An antibody approaching this site on a DUF1488 family protein from Hyphomicrobiales faces mixed chemistry: a largely helical surface where greasy side chains, which favor burial, lie beside polar and charged groups, which need water or a partner.

Target sequence: MSEVIDDATSAAGYKFDLFDAETKEIVKVFATRDALQKAVAIGDTERSFDLVLIEAANAKFGRGELEEDGLILIKPGDLPD

Starting antibody Fv: VH: EVQLVESGGGLVQPGGSLRLSCAASGFNVRRTQIHWVRQAPGKGLEWVASIFAEINLISYADSVKGRFTISADTSKNTAYLQMNSLRAEDTAVYYCARNRKIFGLYWGQGTLVTVSS VL: DIQMTQSPSSLSASVGDRVTITCRASQSIGKALAWYQQKPGKAPKLLIYSATSLESGVPSRFSGSRSGTDFTLTISSLQPEDFATYYCQQAYSSIYTFGQGTKVEIK

Predicted starting complex, target first:
């Protein structure tokens, strides 16, 4: 999964969809506000915040760490130090 | 060369308003998180606000919520801090800073705001 | 808010001394911490990012370390140009906070 679509920022955090070209499915992702801030702080001009979130989402998806409704929830602990 | 240049500081009466500017060069303000950090005379550093314009991620310190507004004009590559209902305790040097490296900030040289009768 | 408790608030040391400044975070922040140097009348300058990484152009006598929520800035051999105030800053939450600062005086 490599491209953020239908993103929105709110007081609670950041929601976005990822398209999985292999399965042709939409995977819904939500990053808490602190996780979003951490991703922005990790990112720089060569690596965007969304790549940081995409990598975390793919890692969680590969481990089967989904919420009951199929959502990938990203908390600050899911992002690299 | 990456640069941040603050302007718009000056003397203002309590209850007044002032708009600070942070002109950026060498990088894109839309794609970089910009912060305002202030330092009262003889005091430490206090974070005030941040904006990441690409996704409209905006945060404020409790001390300024409802009185200050951070914004960006990406066509001018400039961030702003609109300061309303100014108080004596807002007297400080105001620094513009950007995210650089993981968890680090680079700073402009600052602009002085004095709130006094 | 995440409180950063910095100590000492000031210290006096001789050229060549080893100087240690500490910050404690009120909660776990991982490596989301930076150290800054500020000389009188000047803007802060980044020394250490991501708790332990030395910024380009900063002398190697500066180092950062972490043990849990305790963070340390060390100057291995104090030089006259190191007279300054030092601040830690957490970058973990959407509301950034600074330690109160440590003023380092020579002699």
């Amino acid at each position: 999964m490599s491209e953020v679509i239908d993103d929105a920022t709110s007081a609670a955090g950041y929601k976005f969809d990822l398209f999985d070209a292999e399965t042709k499915e939409i995977v819904k992702v939500f990053a808490t506000r602190d996780a979003l801030q951490k991703a922005v702080a990790i990112g720089d001009t060569e690596r965007s915040f969304d790549l940081v979130l995409i990598e975390a989402a793919n890692a969680k998806f590969g481990r089967g760490e989904l919420e009951e409704d199929g959502l990938i929830l990203i908390k600050p602990g899911d992002l690299p130090d | 060369e990456v640069q941040l240049v603050e302007s718009g500081g000056g003397l203002v009466q309590p209850g007044g308003s002032l708009r600070l500017s942070c002109a950026a060069s060498g990088f894109n303000v839309r794609r970089t998180q910009i912060h305002w950090v202030r330092q009262a005379p003889g005091k430490g550093l206090e974070w005030v606000a941040s904006i990441f314009a690409e996704i409209n991620l905006i945060s404020y310190a409790d001390s300024v919520k409802g009185r200050f507004t951070i914004s960006a004009d990406t066509s001018k590559n400039t961030a702003y801090l609109q300061m309303n209902s100014l108080r004596a305790e807002d007297t400080a040097v105001y620094y513009c800073a950007r995210n650089r490296k993981i968890f680090g900030l680079y700073w402009g040289q600052g602009t002085l705001v004095t709130v006094s009768s | 808010d995440i409180q950063m408790t910095q100590s000492p608030s000031s210290l006096s040391a001789s050229v060549g001394d080893r100087v240690t400044i500490t910050c404690r975070a009120s909660q776990s922040i991982g490596k989301a911490l930076a150290w800054y140097q500020q000389k009188p009348g000047k803007a802060p300058k980044l020394l250490i990012y991501s708790a332990t990484s030395l910024e380009s152009g900063v002398p190697s006598r500066f180092s950062g370390s972490r043990s849990g929520t305790d963070f340390t800035l060390t100057i291995s051999s104090l030089q006259p140009e190191d007279f300054a105030t030092y601040y830690c800053q957490q970058a973990y939450s959407s509301i950034y906070t600074f330690g109160q600062g440590t003023k380092v005086e020579i002699k």

Numbering is sequential along each chain rather than by an antibody scheme. All structures and binding effects are computed, not measured, and may be mistaken. Each trial makes replacements in the parent sequence, the best design up to that point.

Problem: What does heavy-chain Gln33→Lys do in CDR-H1?

Solution: It is predicted to be very harmful. Gln33 hydrogen-bonds to target Gln37 and rests against target Val40. The variant cannot be placed reliably, perhaps because lysine brings an unpaired charge to this neutral spot.

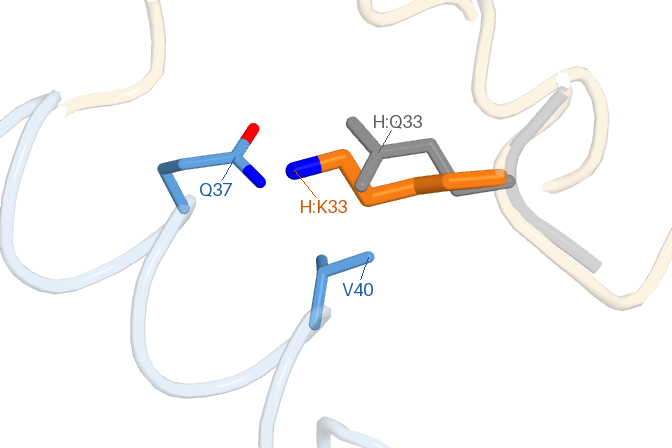
Heavy-chain Gln33→Lys overlaid on the parent pose near target Gln37 and Val40, with the old side chain gray, the new orange and target residues blue. Throughout, dashed lines are the polar contacts of just the one model drawn; the text counts only contacts that most of the models share.

Problem: How does heavy-chain Leu57→Phe fare in CDR-H2?

Solution: It ranks far better and becomes the parent sequence. Leucine meets only target Leu36, whereas phenylalanine also reaches target Thr9, Arg33 and Gln37. The broad ring probably fills spare space, outweighing the lost packing of light-chain Ser94 against target Gln37.

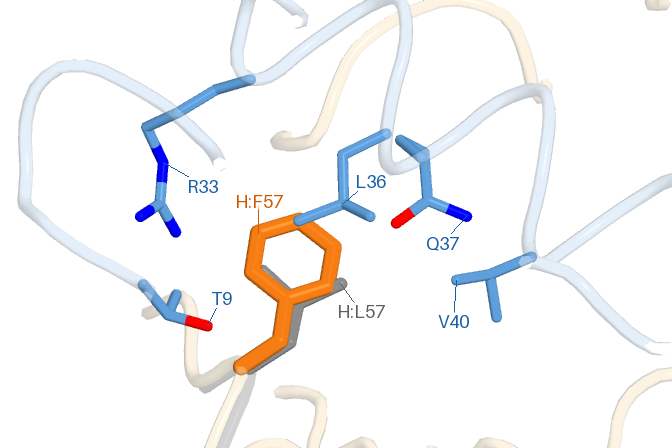
Heavy-chain Leu57→Phe among target Thr9, Arg33, Leu36 and Gln37.

Problem: What follows from light-chain Tyr92→Lys + Tyr96→Thr in CDR-L3?

Solution: The modelled interface deteriorates sharply. Tyr92 lies against target Pro76, and Tyr96 both touches and hydrogen-bonds to target Gln37. Lysine only grazes the target, threonine makes no lasting contact, and other light-chain contacts go too. Either replacement could be responsible.

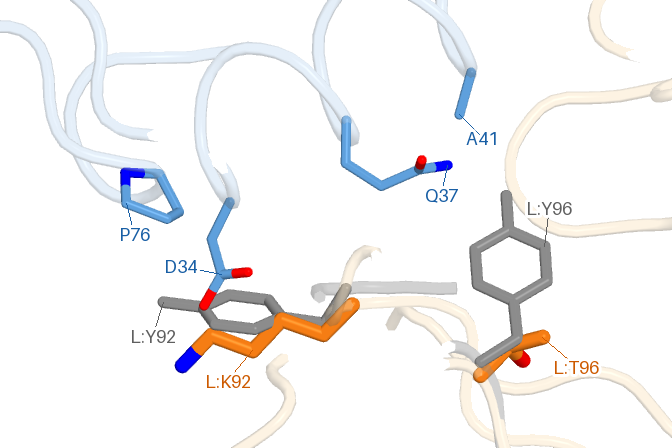
Light-chain Tyr92→Lys + Tyr96→Thr near target Asp34, Gln37 and Pro76.

Problem: What about heavy-chain Ile58→Asp + light-chain Ser93→Lys?

Solution: This trial ranks far worse. In the parent sequence, the Ile58 backbone hydrogen-bonds to target Arg33, while Ser93 brushes target Asp34 and Gln37. The variant's placement is too uncertain for contacts to explain the loss.

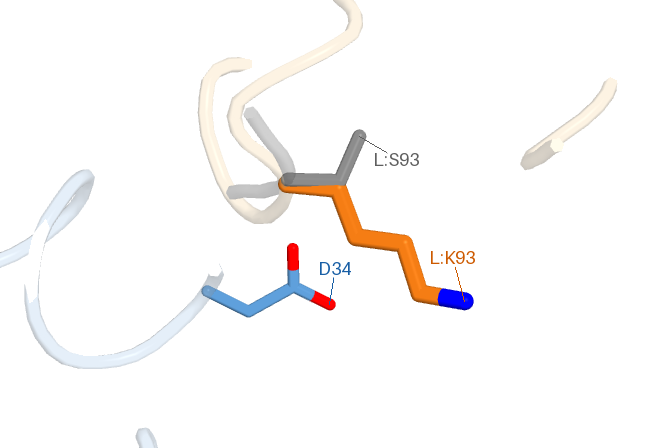
Light-chain Ser93→Lys overlaid on the parent pose beside target Asp34.

Problem: How does light-chain Ser94→Thr compare?

Solution: It is predicted to destabilize the complex. The backbone hydrogen bond to target Asp34 survives, and threonine adds packing against target Arg33 and Gln37, so the contacts do not explain the decline.

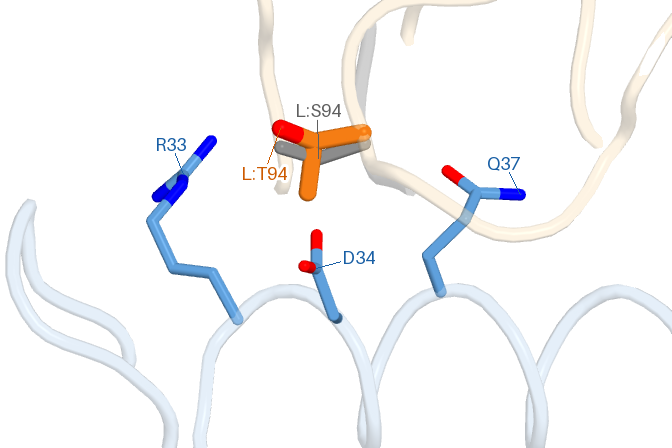
Light-chain Ser94→Thr with target Arg33, Asp34 and Gln37.

Problem: What is the effect of heavy-chain Glu54→Tyr in CDR-H2?

Solution: The replacement is predicted to be harmless but no better, so it is not kept. Glutamate skims target Phe49, while tyrosine settles against it, apparently for little net gain.

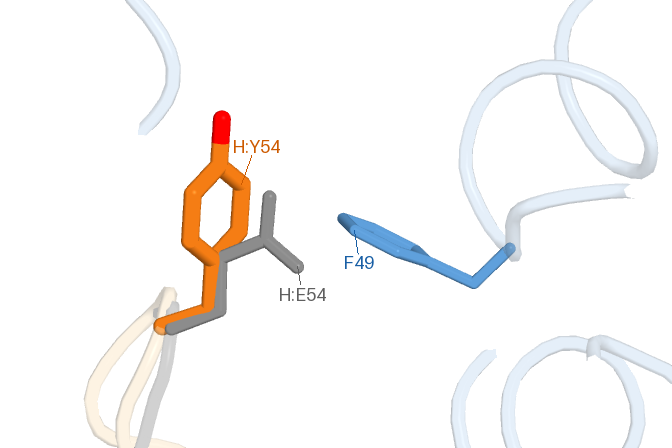
Heavy-chain Glu54→Tyr beside target Phe49.

Problem: How does heavy-chain Phe57→Leu + Ser59→Lys perform?

Solution: The pair is predicted to be very harmful and yields no dependable structure. It removes the favorable ring and the serine that hydrogen-bonds to target Arg33. Since the starting design accommodates leucine, lysine probably adds trouble, perhaps by repelling that arginine.

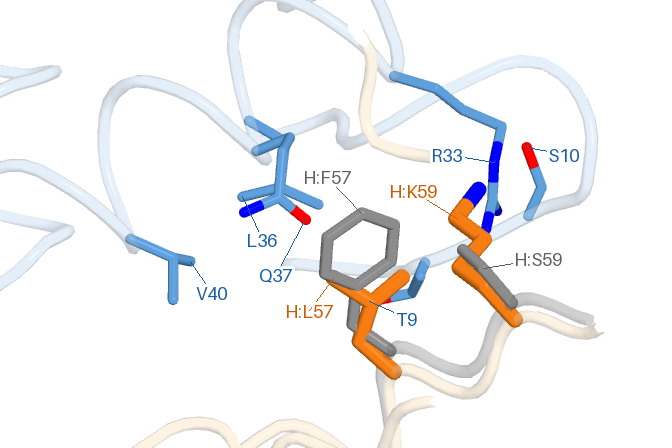
Heavy-chain Phe57→Leu + Ser59→Lys overlaid on the parent pose near target Arg33, Leu36 and Gln37.

Problem: What does heavy-chain Phe57→Val do?

Solution: It ranks far worse, with no trustworthy placement. Valine is hydrophobic but probably too short to span target Thr9, Arg33, Leu36 and Gln37 as the ring does.

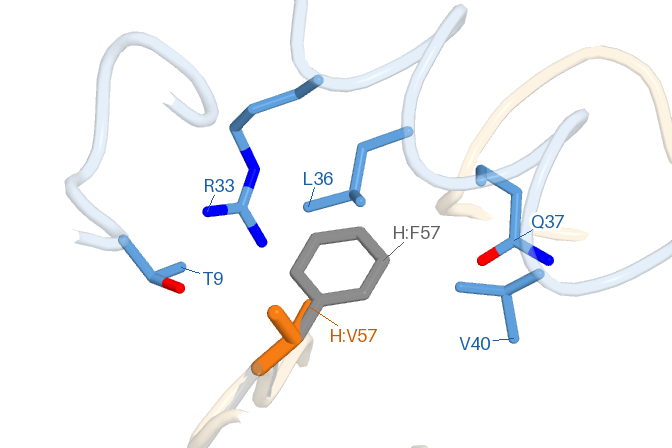
Heavy-chain Phe57→Val overlaid on the parent pose near target Thr9, Arg33, Leu36 and Gln37.

Problem: What comes of heavy-chain Ile102→Arg + light-chain Ser93→Thr?

Solution: The modelled interface improves, and both replacements enter the parent sequence. In CDR-H3, faint contact with target Ala41 and Ile42 gives way to a hydrogen bond between the backbones of Arg102 and target Ala41. Thr93 sits more firmly than serine against target Asp34. Heavy-chain Lys101 also gains a salt bridge to target Asp44, and light-chain Tyr92 reaches target Lys38. The loops may settle differently, but neither replacement can be credited alone.

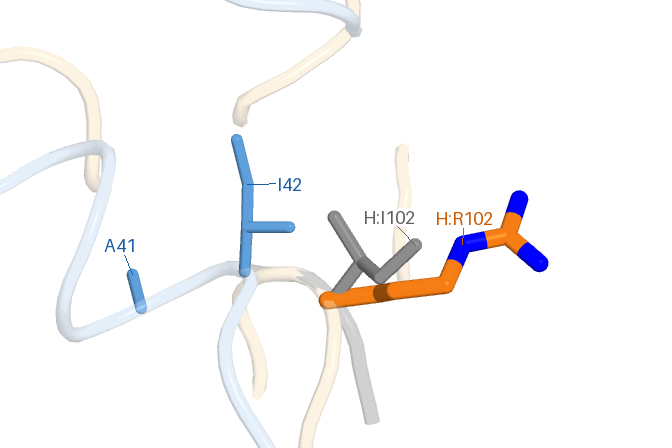
Heavy-chain Ile102→Arg beside target Ala41 and Ile42.

Problem: Where does heavy-chain Gln33→Ser + light-chain Thr93→Tyr rank?

Solution: It ranks worse. Tyrosine still meets target Asp34, but serine hardly reaches target Gln37 and Val40. Target Gln37 loses its hydrogen bonds to heavy-chain Gln33 and light-chain Tyr96, a plausible cost, although neither replacement is tested separately.

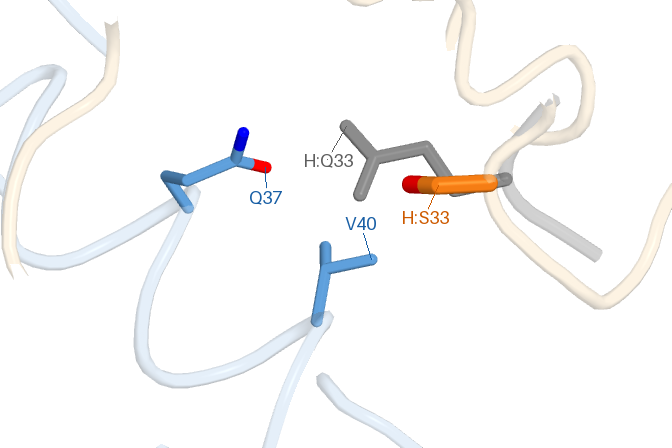
Heavy-chain Gln33→Ser with target Gln37 and Val40.

Problem: What happens with heavy-chain Ile58→Trp + Lys101→Tyr?

Solution: Together they are predicted to destabilize the complex greatly. Trp58 preserves the backbone hydrogen bond to target Arg33, while Tyr101 trades the salt bridge with target Asp44 for packing against target Ile42. Either the lost polar contact or the added bulk could matter.

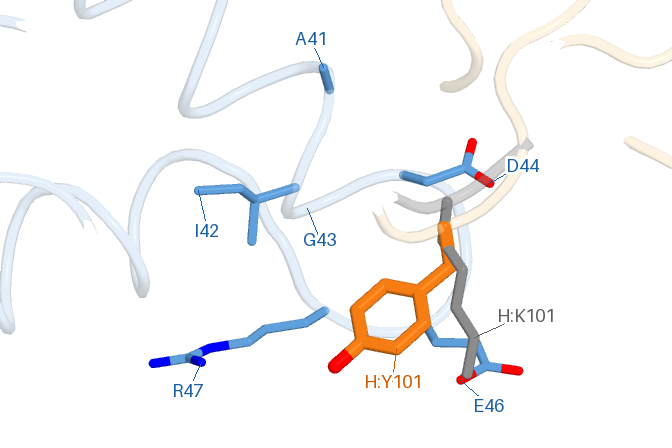
Heavy-chain Lys101→Tyr near target Ile42 and Asp44.

Problem: How does heavy-chain Phe57→Tyr + Ser59→Asp fare?

Solution: It is predicted to be harmful. Locally it looks attractive: tyrosine adds contact with target Val40 and a hydrogen bond to target Gln37, and aspartate turns the hydrogen bond with target Arg33 into a salt bridge. However, contacts from other loops to target Asp34, Lys38 and Asp44 are lost, which may outweigh those gains.

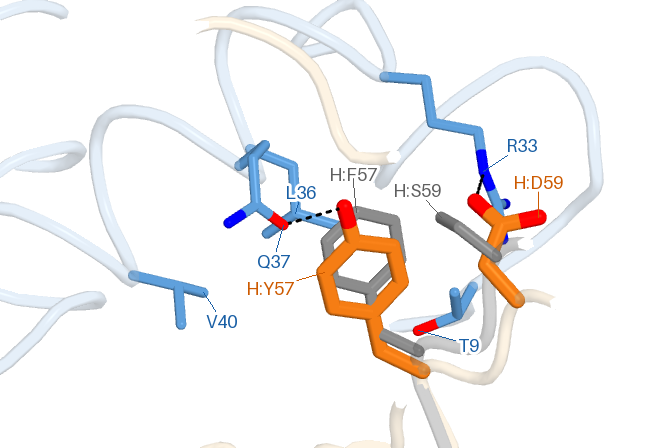
Heavy-chain Phe57→Tyr + Ser59→Asp with target Arg33, Gln37 and Val40.

Problem: What results from heavy-chain Ile55→Ser + Ser59→Thr?

Solution: The modelled interface deteriorates severely. Hydrogen bonds to target Thr9 and Arg33 persist, but Ser55 gives up target Tyr14 and Leu36, packing only against target Phe49. Poorer hydrophobic burial is a likely cause, though Thr59 may contribute.

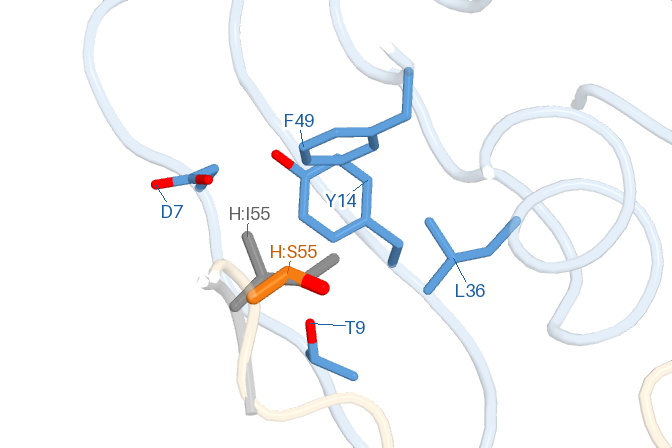
Heavy-chain Ile55→Ser among target Thr9, Tyr14, Leu36 and Phe49.

Problem: What is the effect of heavy-chain Lys101→Asn?

Solution: It ranks about the same, and the parent sequence stays. Asparagine remains against target Asp44, with a hydrogen bond in place of the salt bridge, suggesting that positive charge is dispensable here.

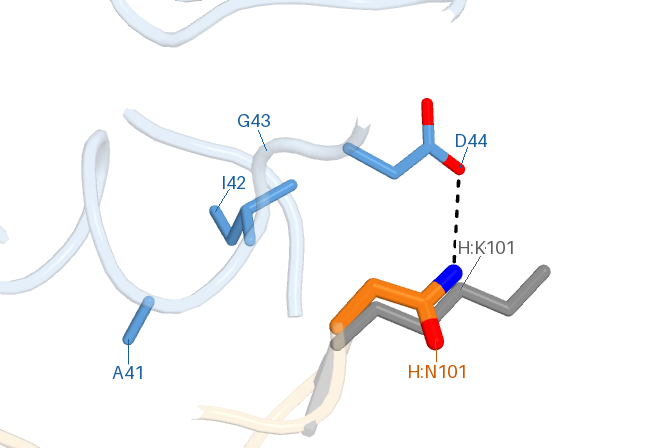
Heavy-chain Lys101→Asn beside target Asp44.

Problem: How does heavy-chain Phe52→Val + Ser59→Phe compare?

Solution: This trial is predicted to be very harmful. Val52 keeps target Val40 but loses target Phe49, and Phe59 leans on target Arg33 without hydrogen-bonding. Heavy-chain Phe57 and Ile58 also let go of that arginine. New polar contacts elsewhere apparently cannot make up for the disturbed CDR-H2.

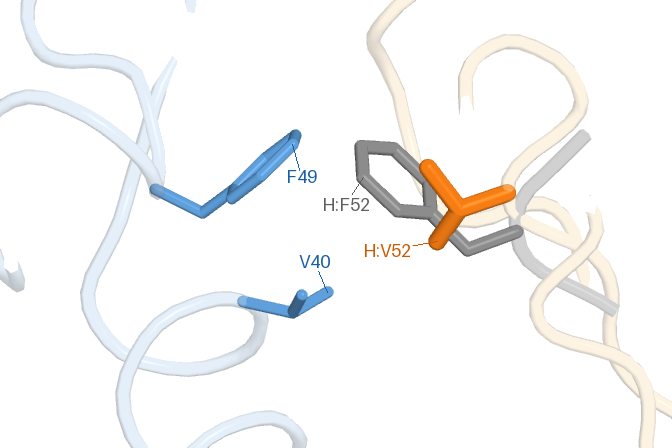
Heavy-chain Phe52→Val with target Val40 and Phe49.

Problem: What does heavy-chain Ile55→Thr do?

Solution: It ranks far worse. Threonine retains the backbone hydrogen bond to target Thr9 and contact with target Tyr14 and Phe49 but, like serine, misses target Leu36. The salt bridge to target Asp44 also goes. This position seems to need isoleucine's larger, wholly nonpolar side chain.

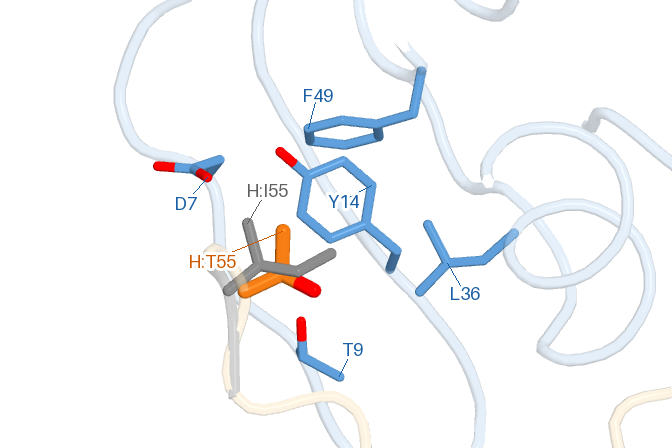
Heavy-chain Ile55→Thr among target Thr9, Tyr14, Leu36 and Phe49.

Problem: What follows from light-chain Lys31→Gly in CDR-L1?

Solution: It is predicted to stabilize the complex and is kept. Lysine rests against target Asp81, whereas glycine hydrogen-bonds to it through the backbone, and light-chain framework Arg66 gains a salt bridge to it. Removing the side chain may let the aspartate approach, outweighing contacts lost from heavy-chain Lys101 to target Asp44 and heavy-chain Arg102 to target Ala41.

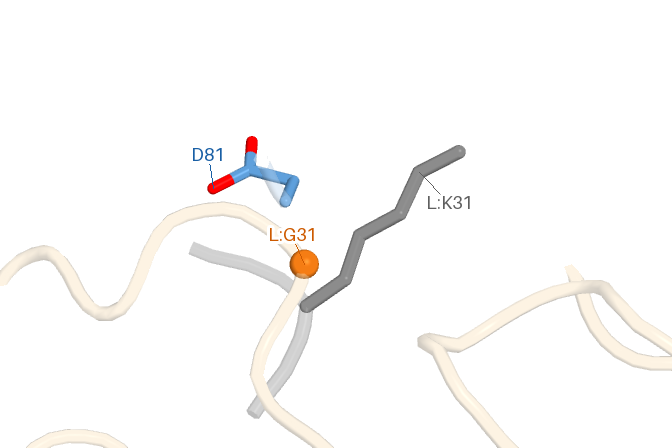
Light-chain Lys31→Gly beside target Asp81.

The best design carries heavy-chain Leu57→Phe + Ile102→Arg and light-chain Lys31→Gly + Ser93→Thr. It ranks far better than the start, and its interface is predicted with confidence.

Final sequence: VH: EVQLVESGGGLVQPGGSLRLSCAASGFNVRRTQIHWVRQAPGKGLEWVASIFAEINFISYADSVKGRFTISADTSKNTAYLQMNSLRAEDTAVYYCARNRKRFGLYWGQGTLVTVSS VL: DIQMTQSPSSLSASVGDRVTITCRASQSIGGALAWYQQKPGKAPKLLIYSATSLESGVPSRFSGSRSGTDFTLTISSLQPEDFATYYCQQAYTSIYTFGQGTKVEIK

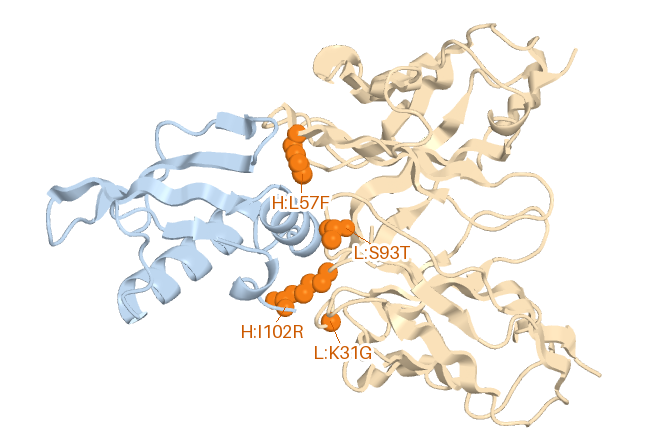
The final complex, with the target pale blue, the binder pale orange and side chains that differ from the start as orange spheres.

For this target, the predictions favor a hydrophobic CDR-H2: heavy-chain Phe57 spread over target Thr9, Arg33, Leu36 and Gln37, heavy-chain Ile55 against target Tyr14, Leu36 and Phe49, and probably the ring of heavy-chain Phe52. Around that core they favor neutral hydrogen-bonding partners, namely heavy-chain Gln33 and light-chain Tyr96 for target Gln37, and heavy-chain Ser59 for target Arg33, although much of this evidence comes from paired replacements. Further out, they prefer light-chain Gly31 near target Asp81, a small light-chain Ser94, probably an aromatic light-chain Tyr92, and heavy-chain Arg102 together with light-chain Thr93. Heavy-chain positions 54 and 101 allow some variation.

The predictions argue against shrinking the hydrophobic core, placing lysine near target Arg33 or Gln37, and assuming that an extra local contact improves the whole interface.